# Editing a minibinder against Immunity protein 51

The target is Immunity protein 51 of a polymorphic toxin system from Pseudomonadota.

Target sequence: MKIIMHRGGHVVDIYAVYWVGGNTYFYGLHEGNGGLSAYKLGDGIDIIDSDLSGNFVYFNQGVFYKPLIEERLLDDLLEYDETAYKRFLEILKAEGRIDPDFC

Starting binder: MEEWLREKEKQIFAAKTMEELFDLEEQVEAMYAYWLENAPEFDPAIDDGFQYDLSEIHIKMLRIFERQN

Predicted structure:
């Protein structure tokens, strides 16, 4: 799943979708070296690829990239843990989701 | 504006409930819309500050969300 930010034209690869208070939110990896961030669906964002098939699971009221849950990476990533971030990137590279030379 | 954003960052850090985060989100979104409409020019540093504050709110929402039953 991918979104594009209107201001700047940045593409973000989405690894979690969650619903809070009737709003849709995304957690994703910025195509630059901006790291992981969270975004609210609204004006200024377009969904350019809505495919969540493959290595995603439903968890509570959200859809999560399976390693975030199974390897317990999500809590550490949300606390900006550098070791968890490096592990997350290793998994993405091994699955061919990002360039082997990324970061 | 940078002082306003820095003060919101402190409030976001101190927030403990989803209700507080919804209120902060609304405040930051409203100020951003006002700034975009009224600023004489687009300043990327100020825009980055708004995006940072919003991202921190949304990340903290996710932390609370994942910890719910």
């Amino acid at each position: 799943m991918k979104i594009i930010m209107h201001r700047g034209g940045h593409v973000v690869d989405i690894y979690a979708v969650y619903w809070v208070g009737g709003n849709t939110y995304f957690y994703g990896l910025h195509e630059g070296n901006g790291g992981l961030s969270a975004y609210k669906l609204g004006d200024g964002i377009d969904i350019i690829d809505s495919d969540l098939s493959g290595n995603f699971v439903y968890f509570n009221q959200g859809v999560f990239y399976k390693p975030l849950i199974e390897e317990r990476l999500l809590d550490d990533l949300l606390e900006y843990d550098e070791t968890a971030y490096k592990r997350f990137l290793e998994i993405l590279k091994a699955e061919g989701r990002i360039d082997p030379d990324f970061c | 504006m940078e002082e306003w954003l820095r003060e919101k960052e402190k409030q976001i850090f101190a927030a403990k409930t989803m209700e507080e985060l919804f209120d902060l989100e609304e405040q930051v979104e409203a100020m951003y819309a006002y700034w975009l409409e009224n600023a004489p020019e687009f300043d990327p540093a100020i825009d980055d500050g708004f995006q940072y504050d919003l991202s921190e709110i949304h990340i903290k929402m996710l932390r609370i969300f994942e910890r719910q039953n």

All structures and binding changes described here come from computation, not experiment.

## Phe65 to Gln

The binder's Phe65 rests against target Tyr18, Val20, Asn60, Gln61, Gly62 and Phe64. With Gln here, predicted affinity increases, and this mutant becomes the reference. Gln65 makes a backbone hydrogen bond with target Asn60, and binder Glu66 gains a hydrogen bond to Asn60 too. The partly polar site may suit an amide better than a ring.

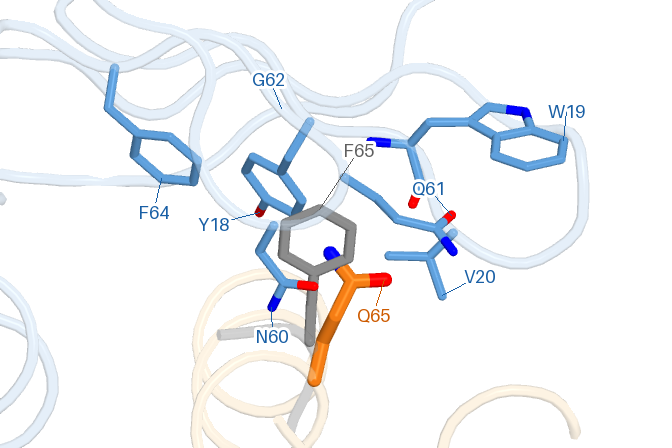
Phe65 to Gln near target Tyr18, Val20 and Asn60, with the old side chain gray, the new one orange and target residues blue. Throughout, dashed lines are the polar contacts of just the one model drawn; the text follows the consensus of the predictions, so the two can differ.

## Glu25 to Asn, Arg67 to Gln

Glu25 hydrogen-bonds to target Tyr25 and forms a salt bridge with Lys40, while Arg67 pairs with target Glu79. Predicted affinity decreases sharply. Asn25 keeps the hydrogen bond, but both salt bridges disappear and the binder shifts, suggesting that charge pairing helps position it.

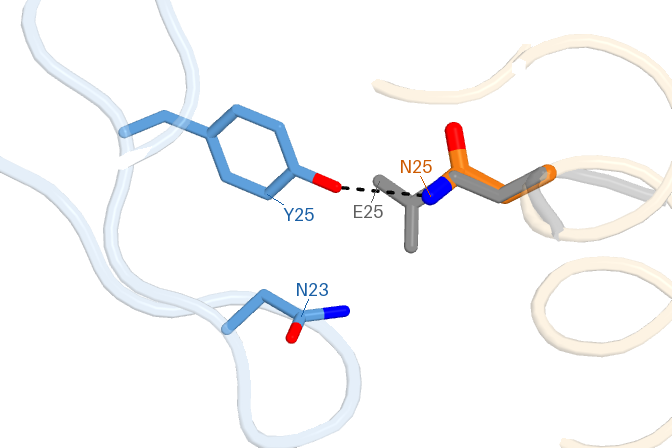
Glu25 to Asn near target Asn23 and Tyr25, with the old binder overlaid on the new pose.

## Phe22 to Leu, Arg63 to Gln

Phe22 covers target Val20 and Gly21; Arg63 lies against target Leu78 and pairs with Glu79. The mutant is predicted to be neutral. Leu22 still reaches Val20, and Gln63 hydrogen-bonds to Glu79, perhaps compensating for the lost salt bridge.

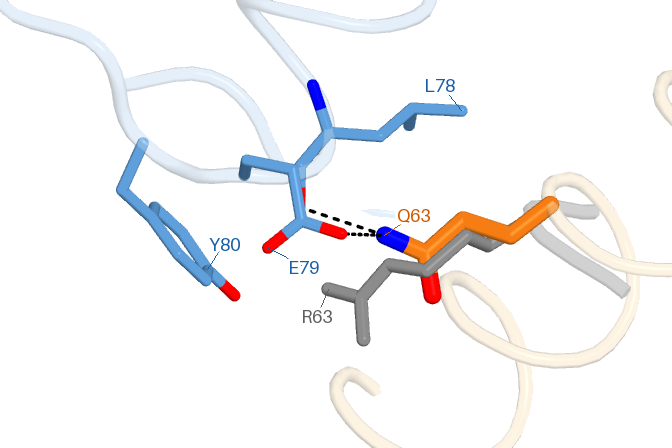
Arg63 to Gln beside target Leu78, Glu79 and Tyr80.

## His58 to Val, Glu66 to Asn

His58 contacts target Tyr18, Tyr25, Ala38, Tyr39 and Lys40, and Glu66 meets target Phe59, Asn60 and Leu74. The pair is computed to be unfavorable. Val58 falls short of Tyr39 and Lys40, while Asn66 hydrogen-bonds to Asn60 and Asp75 but leaves Phe59 and Leu74. Either shorter side chain could be costing useful packing.

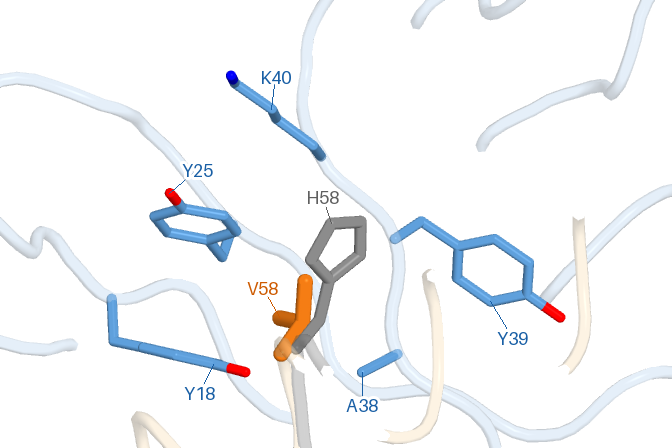
His58 to Val among target Tyr25, Ala38, Tyr39 and Lys40.

## Met61 to Leu, Glu66 to Leu

Met61 touches target Tyr25, and Glu66 holds its charge beside the nonpolar target residues Phe59 and Leu74. These edits are predicted to be beneficial, and both enter the reference. Leu61 adds contact with target Val20; Leu66 keeps its neighbors but gives up the hydrogen bond to Asn60. A better hydrophobic match is plausible, though neither edit can be credited alone.

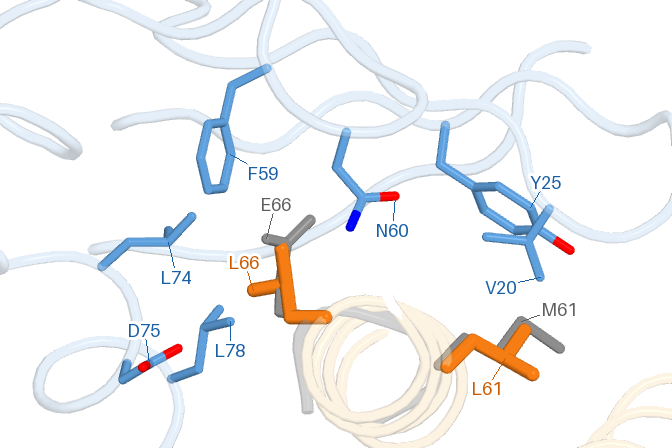
Met61 to Leu and Glu66 to Leu near target Val20, Tyr25, Phe59 and Leu74.

## Gln65 to Tyr, Leu66 to Phe

In the current reference, Gln65 hydrogen-bonds to the backbone of target Trp19, and Leu66 sits against target Phe59, Asn60 and Leu74. The result is a large decrease in predicted affinity. Tyr65 bonds to the Asn60 backbone instead, and Phe66 reaches target Ile69. The rings may be too bulky together, as binder Leu61 and Ile59 also lose contacts.

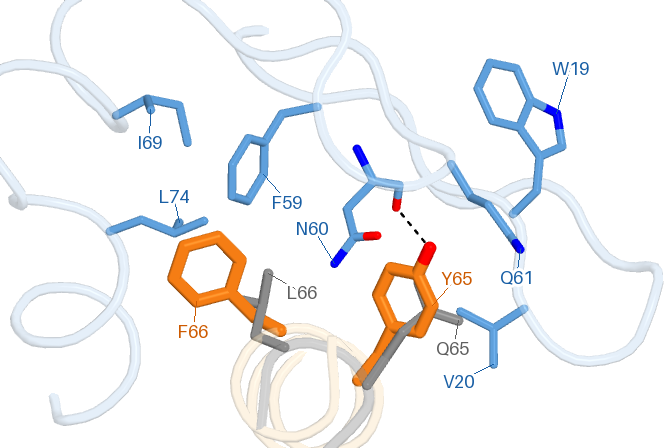
Gln65 to Tyr and Leu66 to Phe near target Trp19, Phe59, Asn60 and Ile69.

## Leu62 to Tyr, Asn69 to Phe

Leu62 nestles among target Tyr18, Phe64 and Leu78, and Asn69 touches target Asn60. Predicted affinity decreases. Tyr62 adds a hydrogen bond to the Asn60 backbone, but Phe69 only grazes target Gln61, and binder Glu56 loses target Tyr80. A larger residue at 62 may disturb the fit farther along the helix.

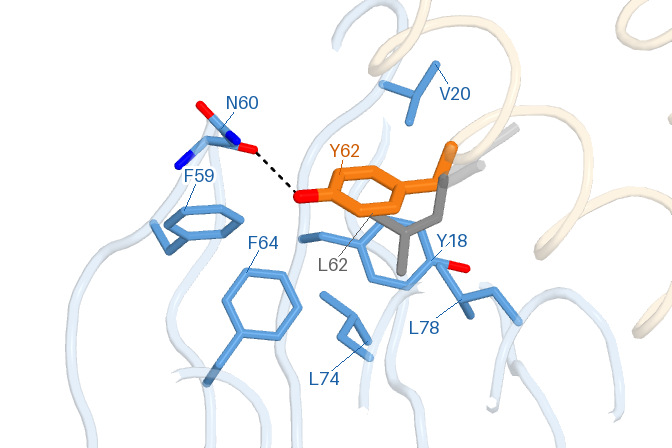
Leu62 to Tyr among target Tyr18, Asn60, Phe64 and Leu78.

## Phe22 to Gln, Gln65 to Thr

Phe22 lies over target Val20 and Gly21, while Gln65 bonds to the target's Trp19 backbone. This combination is computed to be strongly unfavorable. Gln22 makes little contact, and Thr65 swaps the Trp19 bond for a backbone bond with Asn60. Binder Leu61 also leaves Val20, so poorer cover of that nonpolar residue is a likely cost.

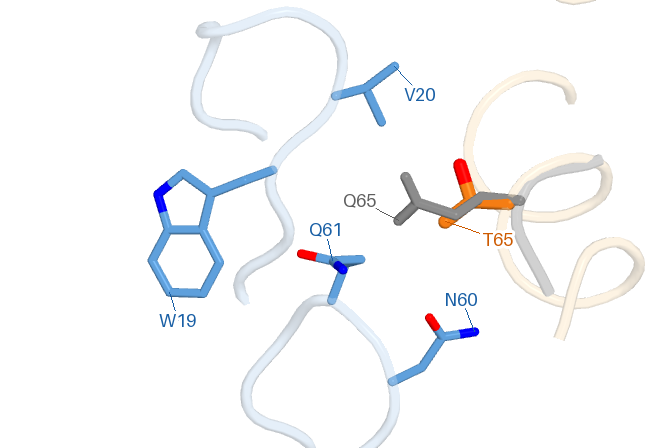
Gln65 to Thr near target Trp19, Val20, Asn60 and Gln61.

## Arg63 to Tyr, Asn69 to Ser

Arg63 contacts target Leu78 and Glu79, and Asn69 rests on target Asn60. Predicted affinity is essentially unchanged. Tyr63 keeps both neighbors and hydrogen-bonds to Glu79, while Ser69 hydrogen-bonds to Asn60. Again, an uncharged hydrogen-bond donor seems adequate at 63.

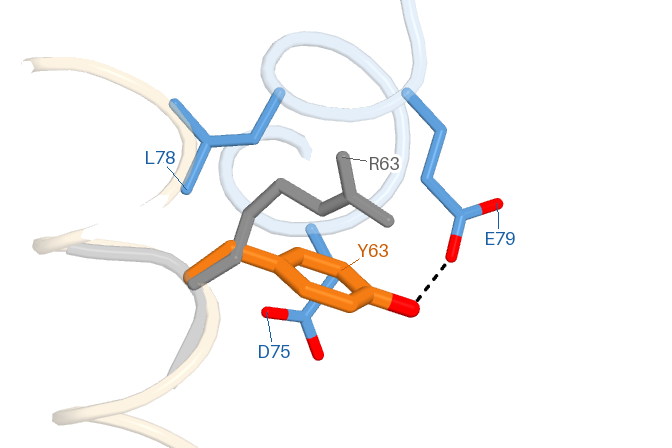
Arg63 to Tyr beside target Asp75, Leu78 and Glu79.

## Phe22 to Leu, Glu56 to Gln

Phe22 spans target Val20 and Gly21; Glu56 leans on target Tyr80 and hydrogen-bonds to it. The mutant is predicted to be deleterious. Leu22 retains only Val20, and Gln56 retains only the hydrogen bond. Since Leu22 was tolerated in an earlier pair, Gln56 is the likelier cause, though the reference has changed since then.

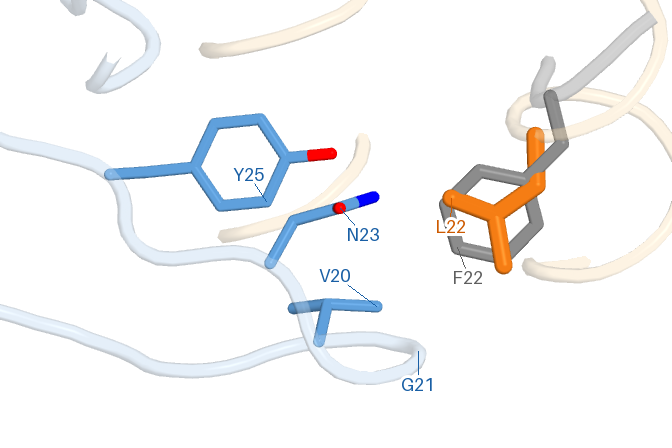
Phe22 to Leu near target Val20 and Gly21.

## Leu62 to Trp, Gln65 to Leu

Leu62 occupies the patch formed by target Tyr18, Phe64 and Leu78, and Gln65 bonds to target Trp19. Predicted affinity falls steeply. Trp62 extends to target Ala16, Tyr27 and Leu74, but binder Ile59, Leu61 and Leu66 all lose contacts, as though the ring props the helix away. Leu65, meanwhile, has no side-chain group for hydrogen bonding.

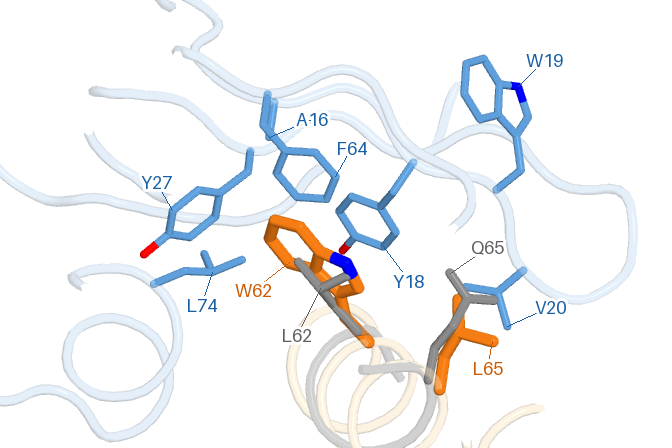
Leu62 to Trp and Gln65 to Leu near target Tyr18, Trp19, Tyr27 and Phe64.

## Phe42 to Pro, His58 to Tyr

Phe42 touches target Arg7, and His58 lies along target Tyr25 and Ala38 through Lys40. Together the edits are predicted to be neutral. Pro42 has no lasting target contact, while Tyr58 preserves the histidine's packing without its hydrogen bond to Ala38. Neither lost interaction appears essential.

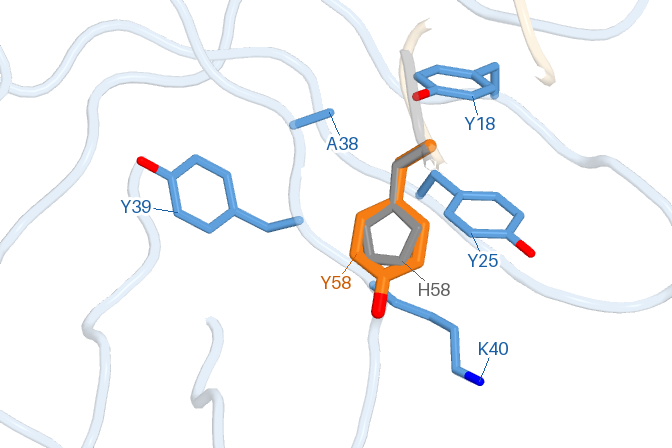
His58 to Tyr among target Tyr25, Ala38, Tyr39 and Lys40.

## Glu29 to Gln, Gln65 to Asp

Glu29 forms a salt bridge with target Lys40, and Gln65 bonds to target Trp19. Little changes in predicted affinity. Gln29 only brushes Lys40, while Asp65 touches target Val20 and hydrogen-bonds to Asn60. Position 65 can apparently use another polar side chain and another partner.

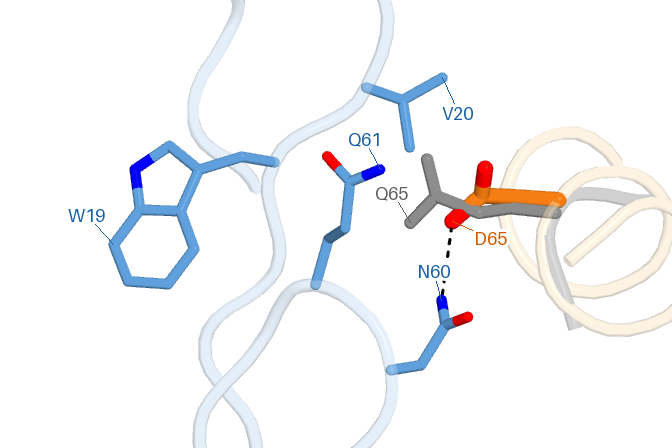
Gln65 to Asp near target Trp19, Val20 and Asn60.

## Tyr32 to Gln, His58 to Arg

Tyr32 hydrogen-bonds to target Arg7, and His58 runs alongside target Tyr25 and Ala38 through Lys40. The pair is computed to be favorable and becomes the reference. Gln32 scarcely meets Arg7, which binder Leu36 now contacts. Arg58 keeps the packing and adds a salt bridge to target Asp43. That bridge may outweigh the nearby positive charge of Lys40, although Arg58 is not tested alone.

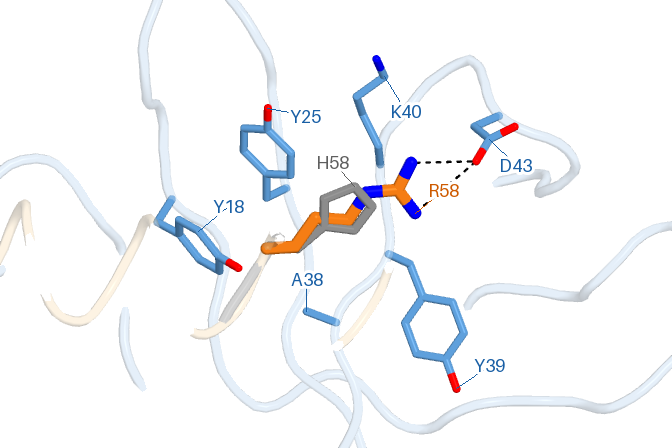
His58 to Arg near target Tyr25, Lys40 and Asp43.

## Phe22 to Tyr, Phe42 to Leu

Phe22 contacts target Val20 and Gly21, and Phe42 contacts target Arg7. Here predicted affinity decreases. Tyr22 stays on Val20 and hydrogen-bonds to the Gly21 backbone, while Leu42 still meets Arg7. These contacts offer no clear explanation.

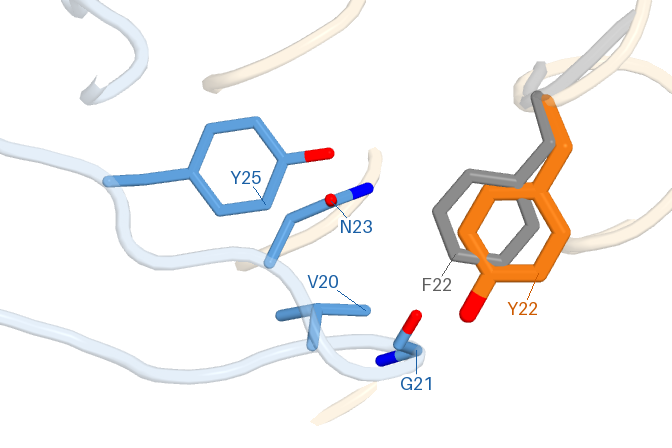
Phe22 to Tyr near target Val20 and Gly21.

## Glu25 to Lys, Leu66 to Ala

Glu25 engages target Tyr25 and Lys40, while Leu66 covers target Phe59 and Leu74. The edits are predicted to be highly deleterious. The binder adopts a different pose, with Lys25 pairing with target Glu79 and Ala66 near target Tyr25. Repulsion from Lys40 and lost hydrophobic bulk could both undermine the original arrangement.

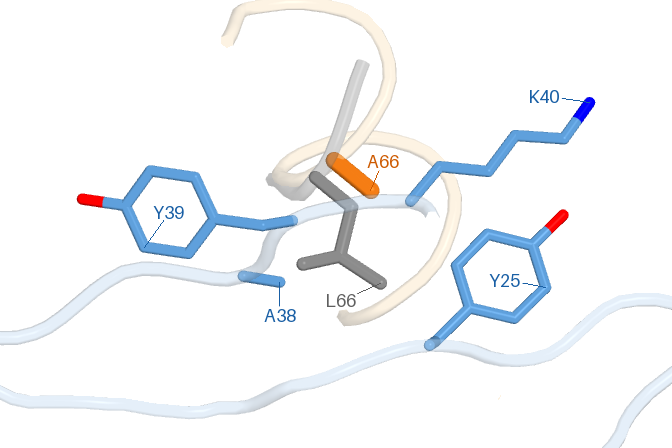
Leu66 to Ala near target Tyr25 and Ala38 through Lys40, with the old binder overlaid on the new pose.

## Phe22 to Tyr, Ser55 to Ile

Phe22 sits on target Val20 and Gly21, and Ser55 hydrogen-bonds to the backbone of target Ala38. A large drop in predicted affinity follows. Tyr22 again bonds to Gly21; Ile55 touches target Ser37 but loses the Ala38 bond. The drop exceeds that of the earlier Tyr22 mutant, hinting that 55 suits a small polar residue.

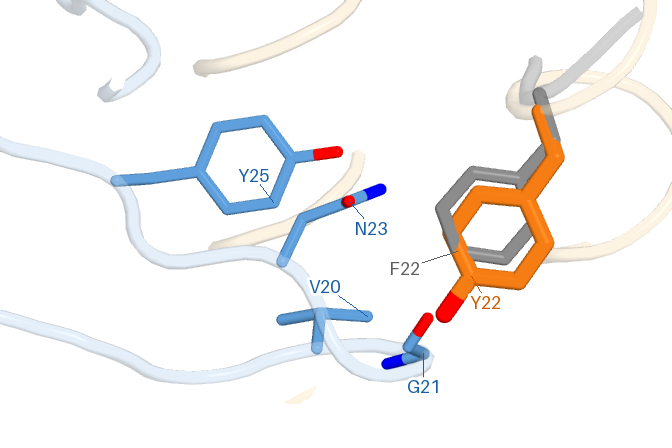
Phe22 to Tyr beside target Val20, Gly21 and Asn23.

## Glu29 to Asn, Leu54 to Ile

Glu29 pairs with target Lys40 but sits near the like-charged Asp43, which Leu54 just skims. This mutant is computed to be unfavorable. Neither new residue makes much contact, and binder Glu25 also loses its salt bridge to Lys40. Gln29 was tolerated earlier, so losing both bridges may matter more than losing Glu29's alone.

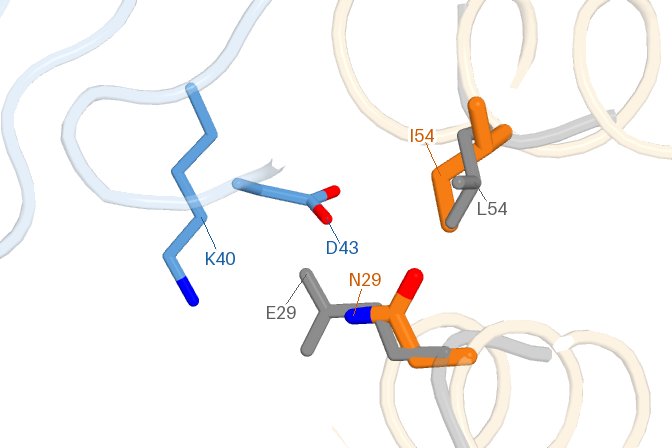
Glu29 to Asn and Leu54 to Ile near target Lys40 and Asp43.

## Arg58 to Tyr, Leu66 to Ile

Arg58 bridges to target Asp43, and Leu66 contacts target Phe59, Asn60 and Leu74. Predicted affinity decreases, so the reference stands. Tyr58 preserves the packing but not the salt bridge, and Ile66 keeps only Leu74. Either loss could be responsible.

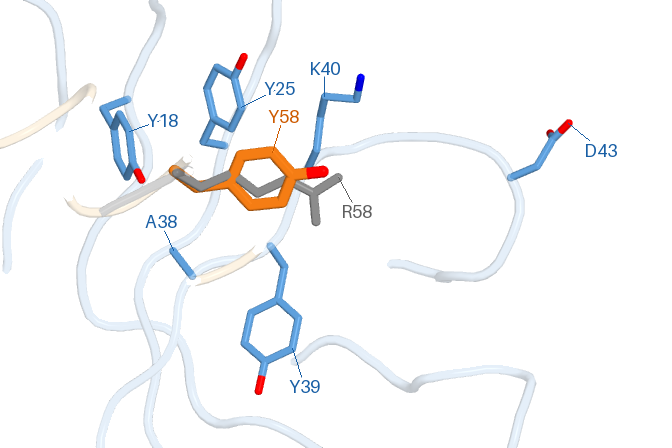
Arg58 to Tyr near target Tyr25, Lys40 and Asp43.

## The best design and what the target favors

The best design carries Tyr32 to Gln, His58 to Arg, Met61 to Leu, Phe65 to Gln and Glu66 to Leu. Its interface is modelled with confidence, and its predicted affinity is far higher than the starting binder's.

Final binder: MEEWLREKEKQIFAAKTMEELFDLEEQVEAMQAYWLENAPEFDPAIDDGFQYDLSEIRIKLLRIQLRQN

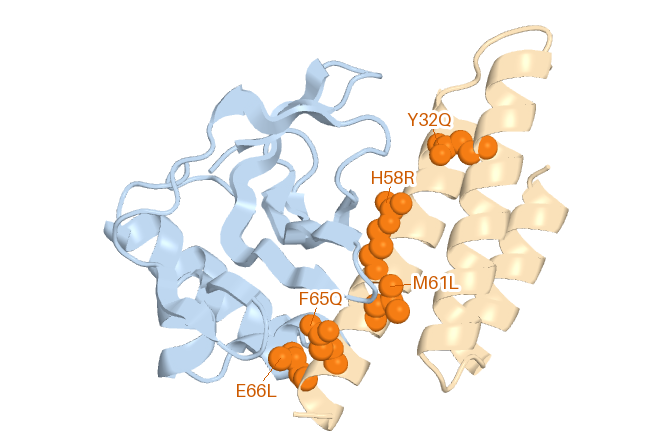
The final complex, with the target pale blue, the binder pale orange and the changed side chains as orange spheres.

The binder's third helix carries most of the interface. The predictions favor medium-sized hydrophobic side chains there: Ile59 against target Tyr27, Leu78 and Tyr80; Leu61 against Tyr25; Leu62 against Tyr18, Phe64 and Leu78; and Leu66 against Phe59 and Leu74. From the second helix, Phe22 covers target Val20.

Around this core, they favor Gln65 near target Trp19 and Asn60, Ser55 at the Ala38 backbone, and complementary charges: Arg58 for target Asp43, Glu25 and Glu29 for Lys40, and Arg67 for Glu79. Binder position 63 seems more permissive, accepting several hydrogen-bond donors.

Most edits came in pairs, so individual preferences remain inferences. With that caution, the predictions favor avoiding aromatic rings at binder positions 62, 65 and 66, short side chains at 58 and 66, a bulky nonpolar residue at 55, polar groups at 22, and loss of the negative charge at 25.